Biochemist: The target is an SSI family serine proteinase inhibitor from an unclassified Streptomyces, and the binder is a nanobody. The site is a chemical patchwork: oily side chains, a histidine, an acid, and strand backbone with its own hydrogen-bonding needs. A binder has to cover the grease without leaving the polar groups unsatisfied. Here are the sequences, each numbered straight along the chain rather than by an antibody scheme.
Target: MSVRTAAVAAAASATALLALAAPPAAAGDSDHGRLFLTVSGAQNTWTRGLQLTCPDGDGHHPHGAAACTALHRAQGEPGDVIVESHLCTREYDPVTATAEGDWNGRPIVWHKTYPNACALDAATGPVFRF
Starting nanobody: QVQLQESGGGLVQAGGSLRLSCAASGNISSINVMGWYRQAPGKEREFVASILGSRKTVYADSVKGRFTISRDNAKNTVYLQMNSLKPEDTAVYYCAVGHTFSTDSDDTVDYWGQGTQVTVSS

This is the structural model for those sequences.
Amino acid sequence: MSVRTAAVAAAASATALLALAAPPAAAGDSDHGRLFLTVSGAQNTWTRGLQLTCPDGDGHHPHGAAACTALHRAQGEPGDVIVESHLCTREYDPVTATAEGDWNGRPIVWHKTYPNACALDAATGPVFRF
Amino acid sequence: QVQLQESGGGLVQAGGSLRLSCAASGNISSINVMGWYRQAPGKEREFVASILGSRKTVYADSVKGRFTISRDNAKNTVYLQMNSLKPEDTAVYYCAVGHTFSTDSDDTVDYWGQGTQVTVSS
């Protein structure tokens, strides 16, 4: 027997009512993600990485709470993160960022190469700031 | 506190294989990264391989295609299968655990094993 959240929420009312209960906090508060994040230099000359868990319960990402907030707004897709951009030099020292895992049960597979680390930071904000 | 028990090192002929094991115990509930570093005589310790969670793997270029890292989460044990061994692979191999990894430094390691010697004879 599955636990019926709608049935519990509608104990005094019809269970056919949608999952959107009164609390708008269901947005973000119920999101769960586990992403393996990496950043690599040109031709994989170096790589660093960690696991980000959202909500940030273990605290090991240096900016984990902010990263989870940014990813919540992007439905777990680092390419959809919206951050205030900042200026960068035009130095070409490319970095490739990857994210792999799941967000609310949906698989995440993403990578992108940026012309330098500053460009990555400007595009993804706190997500790869480790 | 985390305790690391390494095993599986030894002497092997070039072209041979070894499998290293490292069992983690103690306060391990939040360990996300397990891996291996090695240190050859007269050289700095260098990254070999890491596994994030149970499936995301990263390898040093010098071992890619020859070494395979895997993890048994039920046993909290990481393995390094080393095939096609070369004399250049001779080193003390250290189990490493923590929350992050880096291929160009060891500053991100929270706990080290005592090391196990691998010697590959020519």
């Amino acid at each position: 027997m599955s636990v019926r959240t709608a049935a519990v929420a509608a104990a005094a009312s019809a269970t056919a009512l949608l999952a959107l209960a009164a609390p708008p906090a269901a947005a973000g508060d119920s999101d769960h993600g586990r992403l393996f994040l990496t950043v690599s230099g040109a031709q994989n000359t170096w790589t660093r990485g960690l696991q980000l868990t959202c909500p940030d319960g273990d605290g090991h990402h240096p900016h984990g709470a902010a990263a989870c907030t940014a990813l919540h707004r992007a439905q777990g897709e680092p390419g959809d993160v919206i951050v205030e951009s900042h200026l960068c030099t035009r130095e070409y020292d490319p970095v490739t960022a990857t994210a792999e895992g799941d967000w609310n049960g949906r698989p995440i597979v993403w990578h992108k190469t940026y012309p330098n680390a500053c460009a990555l930071d400007a595009a993804t904000g706190p997500v790869f700031r480790f | 506190q985390v305790q690391l028990q390494e095993s599986g090192g030894g002497l092997v002929q070039a072209g041979g294989s070894l499998r290293l094991s490292c069992a983690a115990s103690g306060n391990i509930s939040s360990i996300n990264v397990m891996g291996w570093y090695r240190q050859a005589p007269g050289k700095e310790r260098e990254f070999v391989a890491s596994i994030l969670g149970s499936r995301k793997t990263v390898y040093a270029d010098s071992v890619k295609g020859r070494f395979t890292i895997s993890r048994d989460n039920a046993k909290n044990t990481v393995y390094l299968q080393m095939n096609s061994l070369k004399p250049e692979d001779t080193a003390v191999y250290y189990c490493a655990v923590g929350h992050t990894f880096s291929t160009d430094s060891d500053d991100t390691v929270d706990y080290w094993g005592q090391g196990t010697q691998v010697t590959v004879s020519s």
How does the starting design meet that patchwork?

Structural biologist: All three CDR loops take part. In CDR1, the binder's Asn32 rests on the target's Gln51. In CDR2, Leu52 covers the target's Phe36 and Leu50, Arg55 lies on Phe36, Lys56 touches Phe36 and forms a salt bridge with Glu100, and Val58 meets Thr47. In CDR3, His99 hydrogen-bonds to His60, Thr100 sits on Leu50, Phe101 covers Thr47, Arg48 and Gly49, Thr103 bonds to Thr47, and Asp104 lies against Trp46. The structures and the changes in binding alike are computed, not measured, so real binding remains unknown.

Biochemist: Take a triple variant first: Leu52 to Tyr in CDR2, with Phe101 to Tyr and Thr103 to Asp in CDR3. How does it compare with the start?

Structural biologist: The predicted effect is strongly negative, so the starting design stays the best design so far. Leu52 covers Phe36 and Leu50, Phe101 pairs backbone to backbone with Gly49, and Thr103 bonds to Thr47 through both backbone and side chain. The model gives no reliable placement for the three replacements. Since the mutations arrive together, none can be singled out for blame.

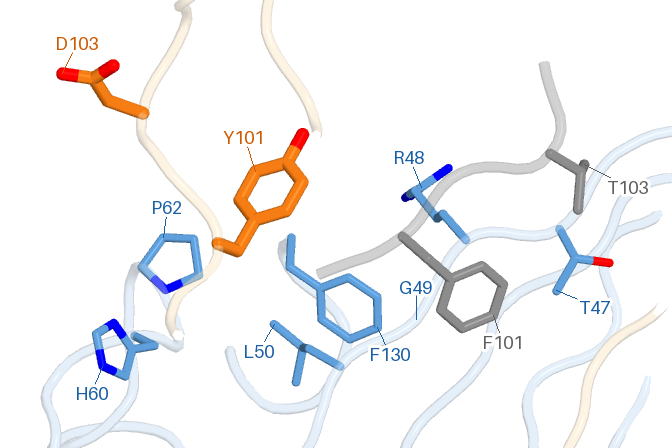
Phe101 to Tyr and Thr103 to Asp, laid onto the earlier design's pose near the target's Thr47, Arg48 and Gly49; the old side chains are gray, the new ones orange and the target's residues blue. Only one of the repeated predictions is pictured each time, with dashes for its possible hydrogen bonds; the text goes by what most predictions agree on, which may be fewer bonds.

Biochemist: In CDR1, what does Ser30 to Thr do to the starting design?

Structural biologist: By the score it is on a par with the start, which is kept. Ser30 only grazes the target's His60, whereas Thr30 lies against it and its backbone hydrogen-bonds to it. The added contact brings no predicted gain, and the contacts don't say why.

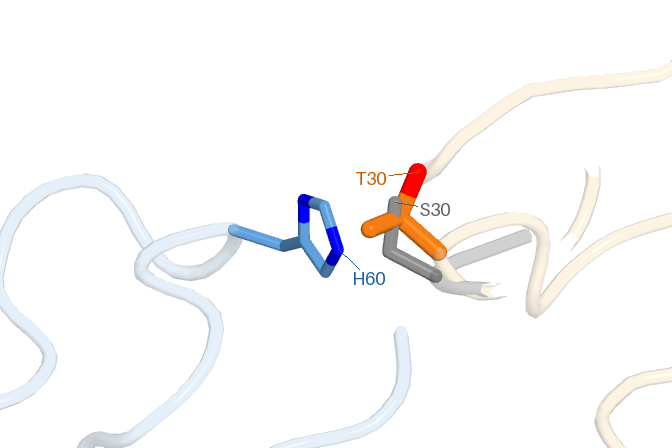
Ser30 to Thr, beside the target's His60.

Biochemist: And Arg55 to Val, in CDR2?

Structural biologist: The predicted effect is neutral, and the start is still the one to beat. Arg55 lies along the target's Phe36, while the shorter Val55 just reaches it. That contact is probably worth little here, as losing most of it leaves the prediction unchanged.

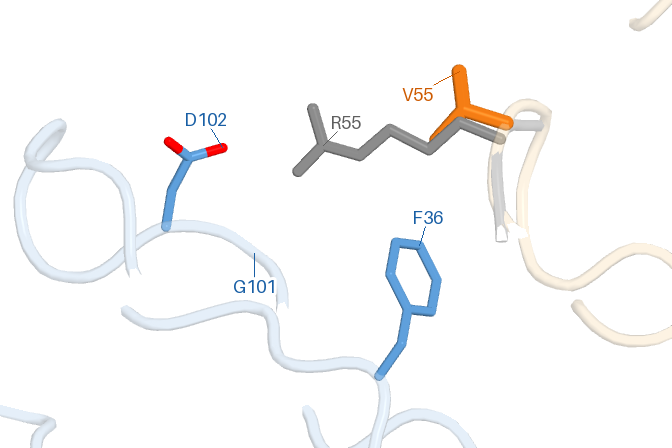
Arg55 to Val, with the target's Phe36, Gly101 and Asp102.

Biochemist: Back in CDR1, Asn32 to Leu trades a polar side chain for an oily one. What follows?

Structural biologist: It is neither a better nor a poorer predicted binder, so the start is retained. Asn32 rests on the target's Gln51; Leu32 keeps that contact and adds His60. Both neighbors are polar, which may be why extra grease earns nothing.

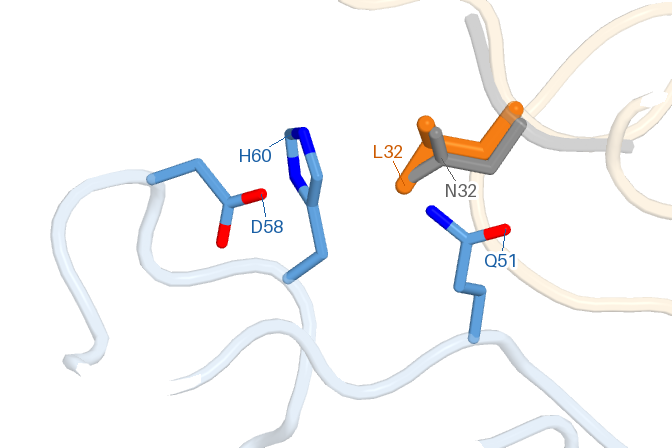
Asn32 to Leu, near the target's Gln51, Asp58 and His60.

Biochemist: Now Leu52 to Tyr on its own, again on the starting design.

Structural biologist: This variant is far inferior by the score, and the start remains the reference. Leu52 bridges the target's Phe36 and Leu50, and the model can't settle on a position for Tyr52. Leucine's particular size and oiliness seem to matter here. This mutation alone is enough to do severe predicted harm, though the CDR3 changes in the triple variant stay unjudged.

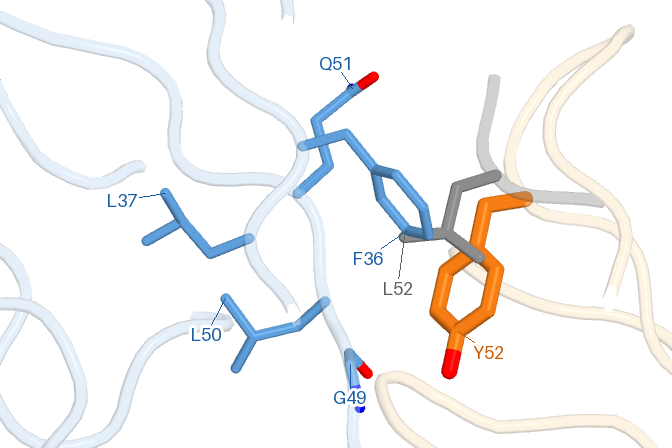
Leu52 to Tyr, near the target's Phe36, Gly49 and Leu50.

Biochemist: Thr103 in CDR3 can also be tested alone. What does Thr103 to Leu do?

Structural biologist: It makes a much poorer predicted binder, so the start is unchanged. Thr103 pairs with the target's Thr47 backbone to backbone, adds a side-chain hydrogen bond to that residue's backbone, and touches it as well. Leu103 has no dependable modelled position. A likely reason is that leucine's side chain can't form hydrogen bonds.

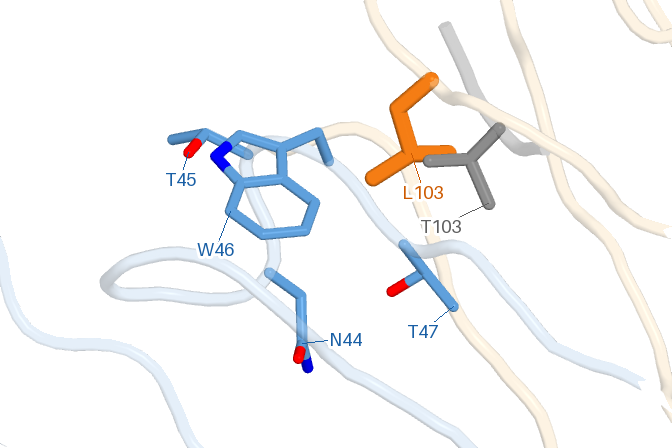
Thr103 to Leu, near the target's Thr45, Trp46 and Thr47.

Biochemist: Also in CDR3, consider Thr100 to Met, a longer and oilier side chain.

Structural biologist: The predicted effect is positive, and this variant becomes the best design so far. Thr100 meets only the target's Leu50, while Met100 reaches Gly49, Leu50 and Phe130. The greater oily contact probably helps. There are costs elsewhere: Val58 loses Thr47 and His99 loses its hydrogen bond to His60, though Asn32 now touches His60.

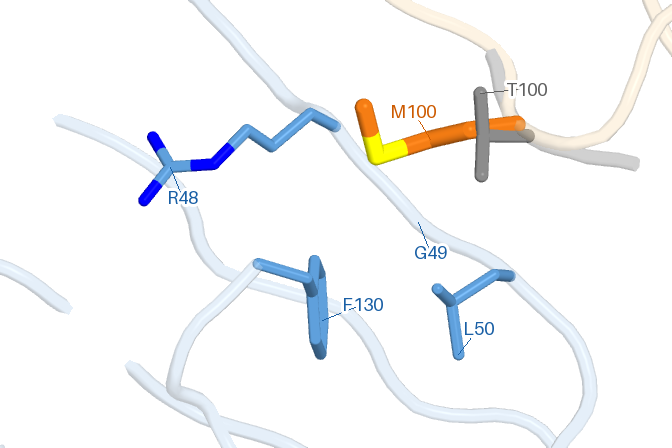
Thr100 to Met, near the target's Gly49, Leu50 and Phe130.

Biochemist: With Met100 carried forward, what about Lys56 to Ile in CDR2? It removes a positive charge.

Structural biologist: This variant is superior by the score and becomes the new best design so far, now holding Met100 and Ile56. Lys56 touches the target's Phe36 and forms a salt bridge with Glu100; Ile56 keeps Phe36 and gives up the salt bridge. An oily side chain may simply suit Phe36 better. Still, the contact list gets shorter: Asn32 loses His60, Arg55 loses Phe36 and Met100 loses Gly49, so contacts alone don't account for the gain.

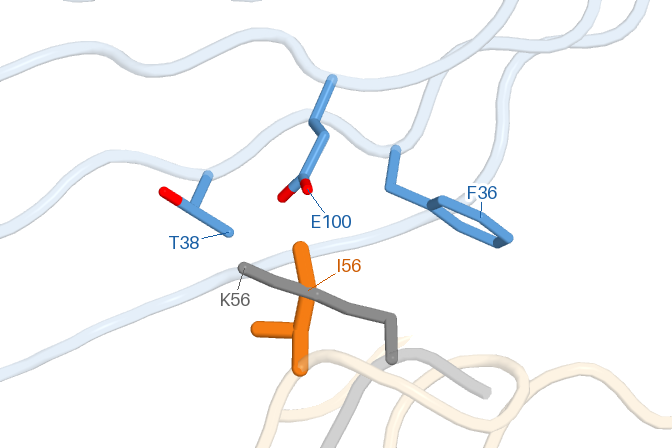
Lys56 to Ile, near the target's Phe36, Thr38 and Glu100.

Biochemist: On that design, what happens with Phe101 to Arg in CDR3?

Structural biologist: The predicted effect is strongly negative, and the design with Met100 and Ile56 stands. Phe101 covers the target's Thr47, Arg48 and Gly49 and pairs with Gly49 through the backbone. Arg101 finds no credible pose. One plausible reason is charge: it puts a positive side chain where Phe101 lies against the target's own Arg48.

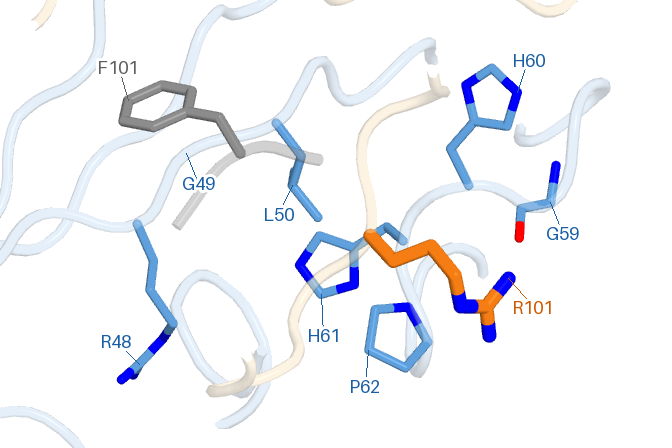
Phe101 to Arg, laid onto the earlier design's pose near the target's Arg48, Gly49 and Leu50.

Biochemist: Ser30 comes up again, this time as Ser30 to His.

Structural biologist: By the score there is little to separate it from the best design so far, which is kept. In that design the backbone of Ser30 already hydrogen-bonds to the target's His60, and His30 makes the same bond. Because the bond comes from the backbone, the side chain can change without disturbing it.

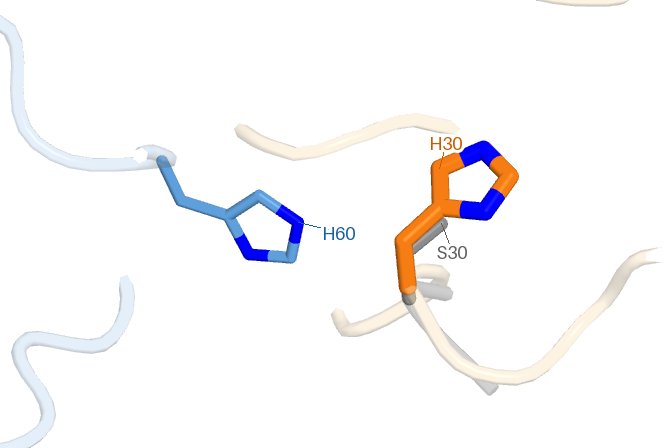
Ser30 to His, beside the target's His60.

Biochemist: Another triple variant spans all three loops: Asn32 to Thr, Val58 to Pro and Phe101 to Asp.

Structural biologist: It is a far poorer predicted binder, so nothing is carried forward. Asn32 touches and hydrogen-bonds to the target's Gln51, Val58 meets Thr47, and Phe101 covers the stretch from Thr47 to Gly49. None of the replacements is placed with any certainty. Phe101 to Arg alone already shows that position to be sensitive, but the shares of the three mutations can't be separated.

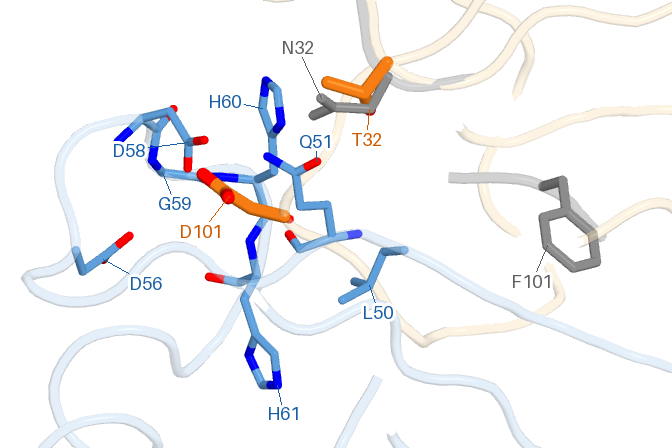
Phe101 to Asp and Asn32 to Thr, laid onto the earlier design's pose near the target's Leu50, Gln51 and His60.

Biochemist: Here is a third set of three: Ser29 to Asn and Ile31 to Leu in CDR1, with Ser102 to Asp in CDR3.

Structural biologist: Together they are superior by the score, and all three join Met100 and Ile56 in the best design so far. Neither Ser29 nor Asn29 has a lasting contact with the target. Ile31 has none either, and Leu31 only skims His60. Ser102 and Asp102 both lie against the target's Arg48, where a negative charge could suit a positive one. That is a guess, since no salt bridge is modelled and no variant separates the three.

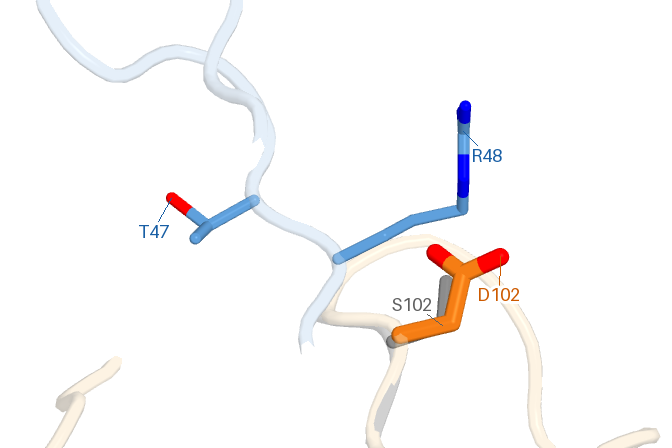
Ser102 to Asp, near the target's Thr47 and Arg48.

Biochemist: Against that design, take Gly53 to Arg in CDR2 with Met100 to Trp and Thr103 to Met in CDR3.

Structural biologist: The predicted effect is strongly negative, and the best design so far holds. Gly53 merely brushes the target's Phe36, Met100 covers Leu50 and Phe130, and Thr103 has its hydrogen bonds to Thr47. All three new side chains lack a trustworthy pose. Met103, like the earlier Leu103, can't replace threonine's side-chain hydrogen bond, but the fault may not lie there alone.

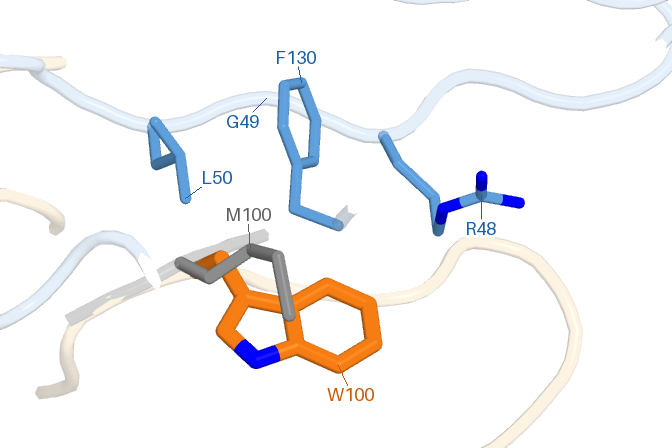
Met100 to Trp, laid onto the earlier design's pose near the target's Gly49, Leu50 and Phe130.

Biochemist: Arg55 to Thr revisits a CDR2 position. How does it fare?

Structural biologist: The predicted effect is about nil, and Arg55 stays. In this design Arg55 both touches the target's Phe36 and forms a salt bridge with Glu100; Thr55 just grazes Phe36. Ser30 gains a hydrogen bond to His60, which may offset part of the loss. As with Val55, this position seems tolerant.

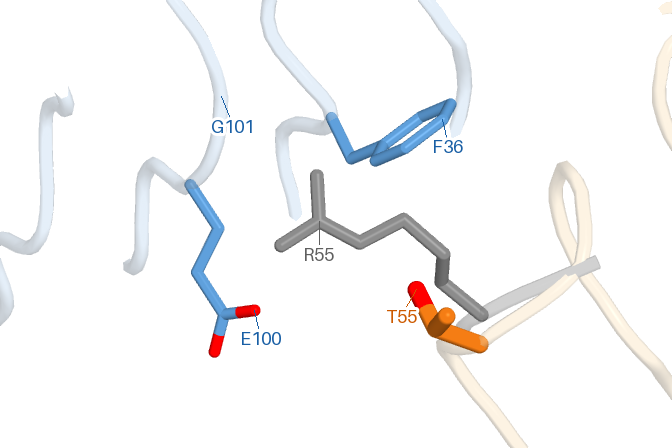
Arg55 to Thr, near the target's Phe36, Glu100 and Gly101.

Biochemist: What about Thr103 to Tyr, which keeps a hydroxyl but adds a ring?

Structural biologist: It is far inferior by the score, so Thr103 is kept. Tyr103 still pairs backbone to backbone with the target's Thr47, but the side-chain hydrogen bond and the close contact are gone. The backbone pairing is evidently not enough for the prediction, and tyrosine's bulk may be what costs the rest.

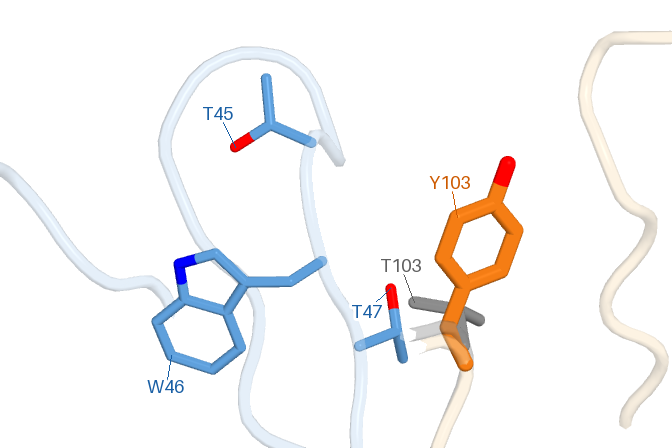
Thr103 to Tyr, near the target's Thr45, Trp46 and Thr47.

Biochemist: And Leu52 to Thr, a smaller and more polar side chain in CDR2?

Structural biologist: This is a much poorer predicted binder, and the best design so far is unchanged. Thr52 keeps the target's Phe36 but loses Leu50. Elsewhere, Arg55 loses its salt bridge with Glu100 and Val58 loses Thr47, while Phe101 gains Phe36. Threonine is probably too small and too polar to do leucine's job.

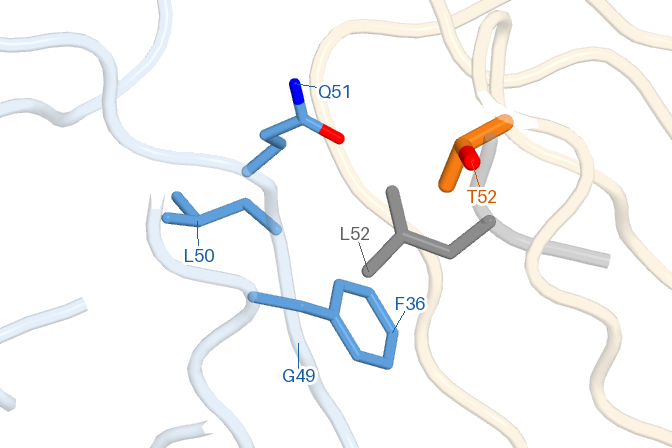
Leu52 to Thr, near the target's Phe36, Gly49 and Leu50.

Biochemist: Which design stands at the end, then?

Structural biologist: The overall best carries Asn29, Leu31, Ile56, Met100 and Asp102, and it is predicted to bind far better than the start.
Final nanobody: QVQLQESGGGLVQAGGSLRLSCAASGNINSLNVMGWYRQAPGKEREFVASILGSRITVYADSVKGRFTISRDNAKNTVYLQMNSLKPEDTAVYYCAVGHMFDTDSDDTVDYWGQGTQVTVSS

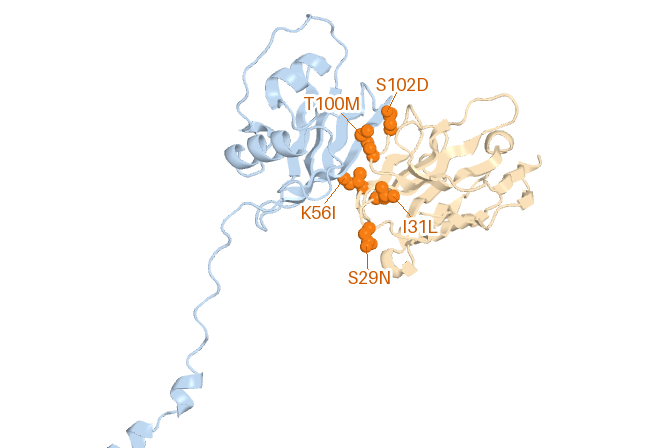
The whole final complex, with the target pale blue, the binder pale orange and the side chains that differ from the start as orange spheres.

Biochemist: What does this target want from a binder?

Structural biologist: The predictions favor an oily core with precise hydrogen bonding beside it. Position 52 needs leucine, to cover the target's Phe36 and Leu50; tyrosine and threonine each fail there alone. Position 101 favors phenylalanine against Thr47, Arg48 and Gly49. Arginine is clearly disfavored, while tyrosine and aspartate failed only in company. Position 103 wants threonine, whose side chain and backbone both bond to Thr47; leucine and tyrosine fail alone, and aspartate and methionine failed in mixed sets.

Biochemist: And where is there room to improve or vary?

Structural biologist: Methionine at 100, reaching Leu50 and Phe130, and isoleucine at 56, against Phe36, are both favored; tryptophan at 100 is doubtful but untested alone. Positions 30 and 55 tolerate every change tried, and 32 accepts leucine, with threonine unresolved. Asn29, Leu31 and Asp102 are worth keeping as a set, because their separate merits are unknown. Above all, the predictions advise against disturbing 52, 101 or 103 to gain a contact elsewhere, and against counting contacts as a guide: Ile56 gains despite losing a salt bridge, while Thr30 adds contacts for nothing.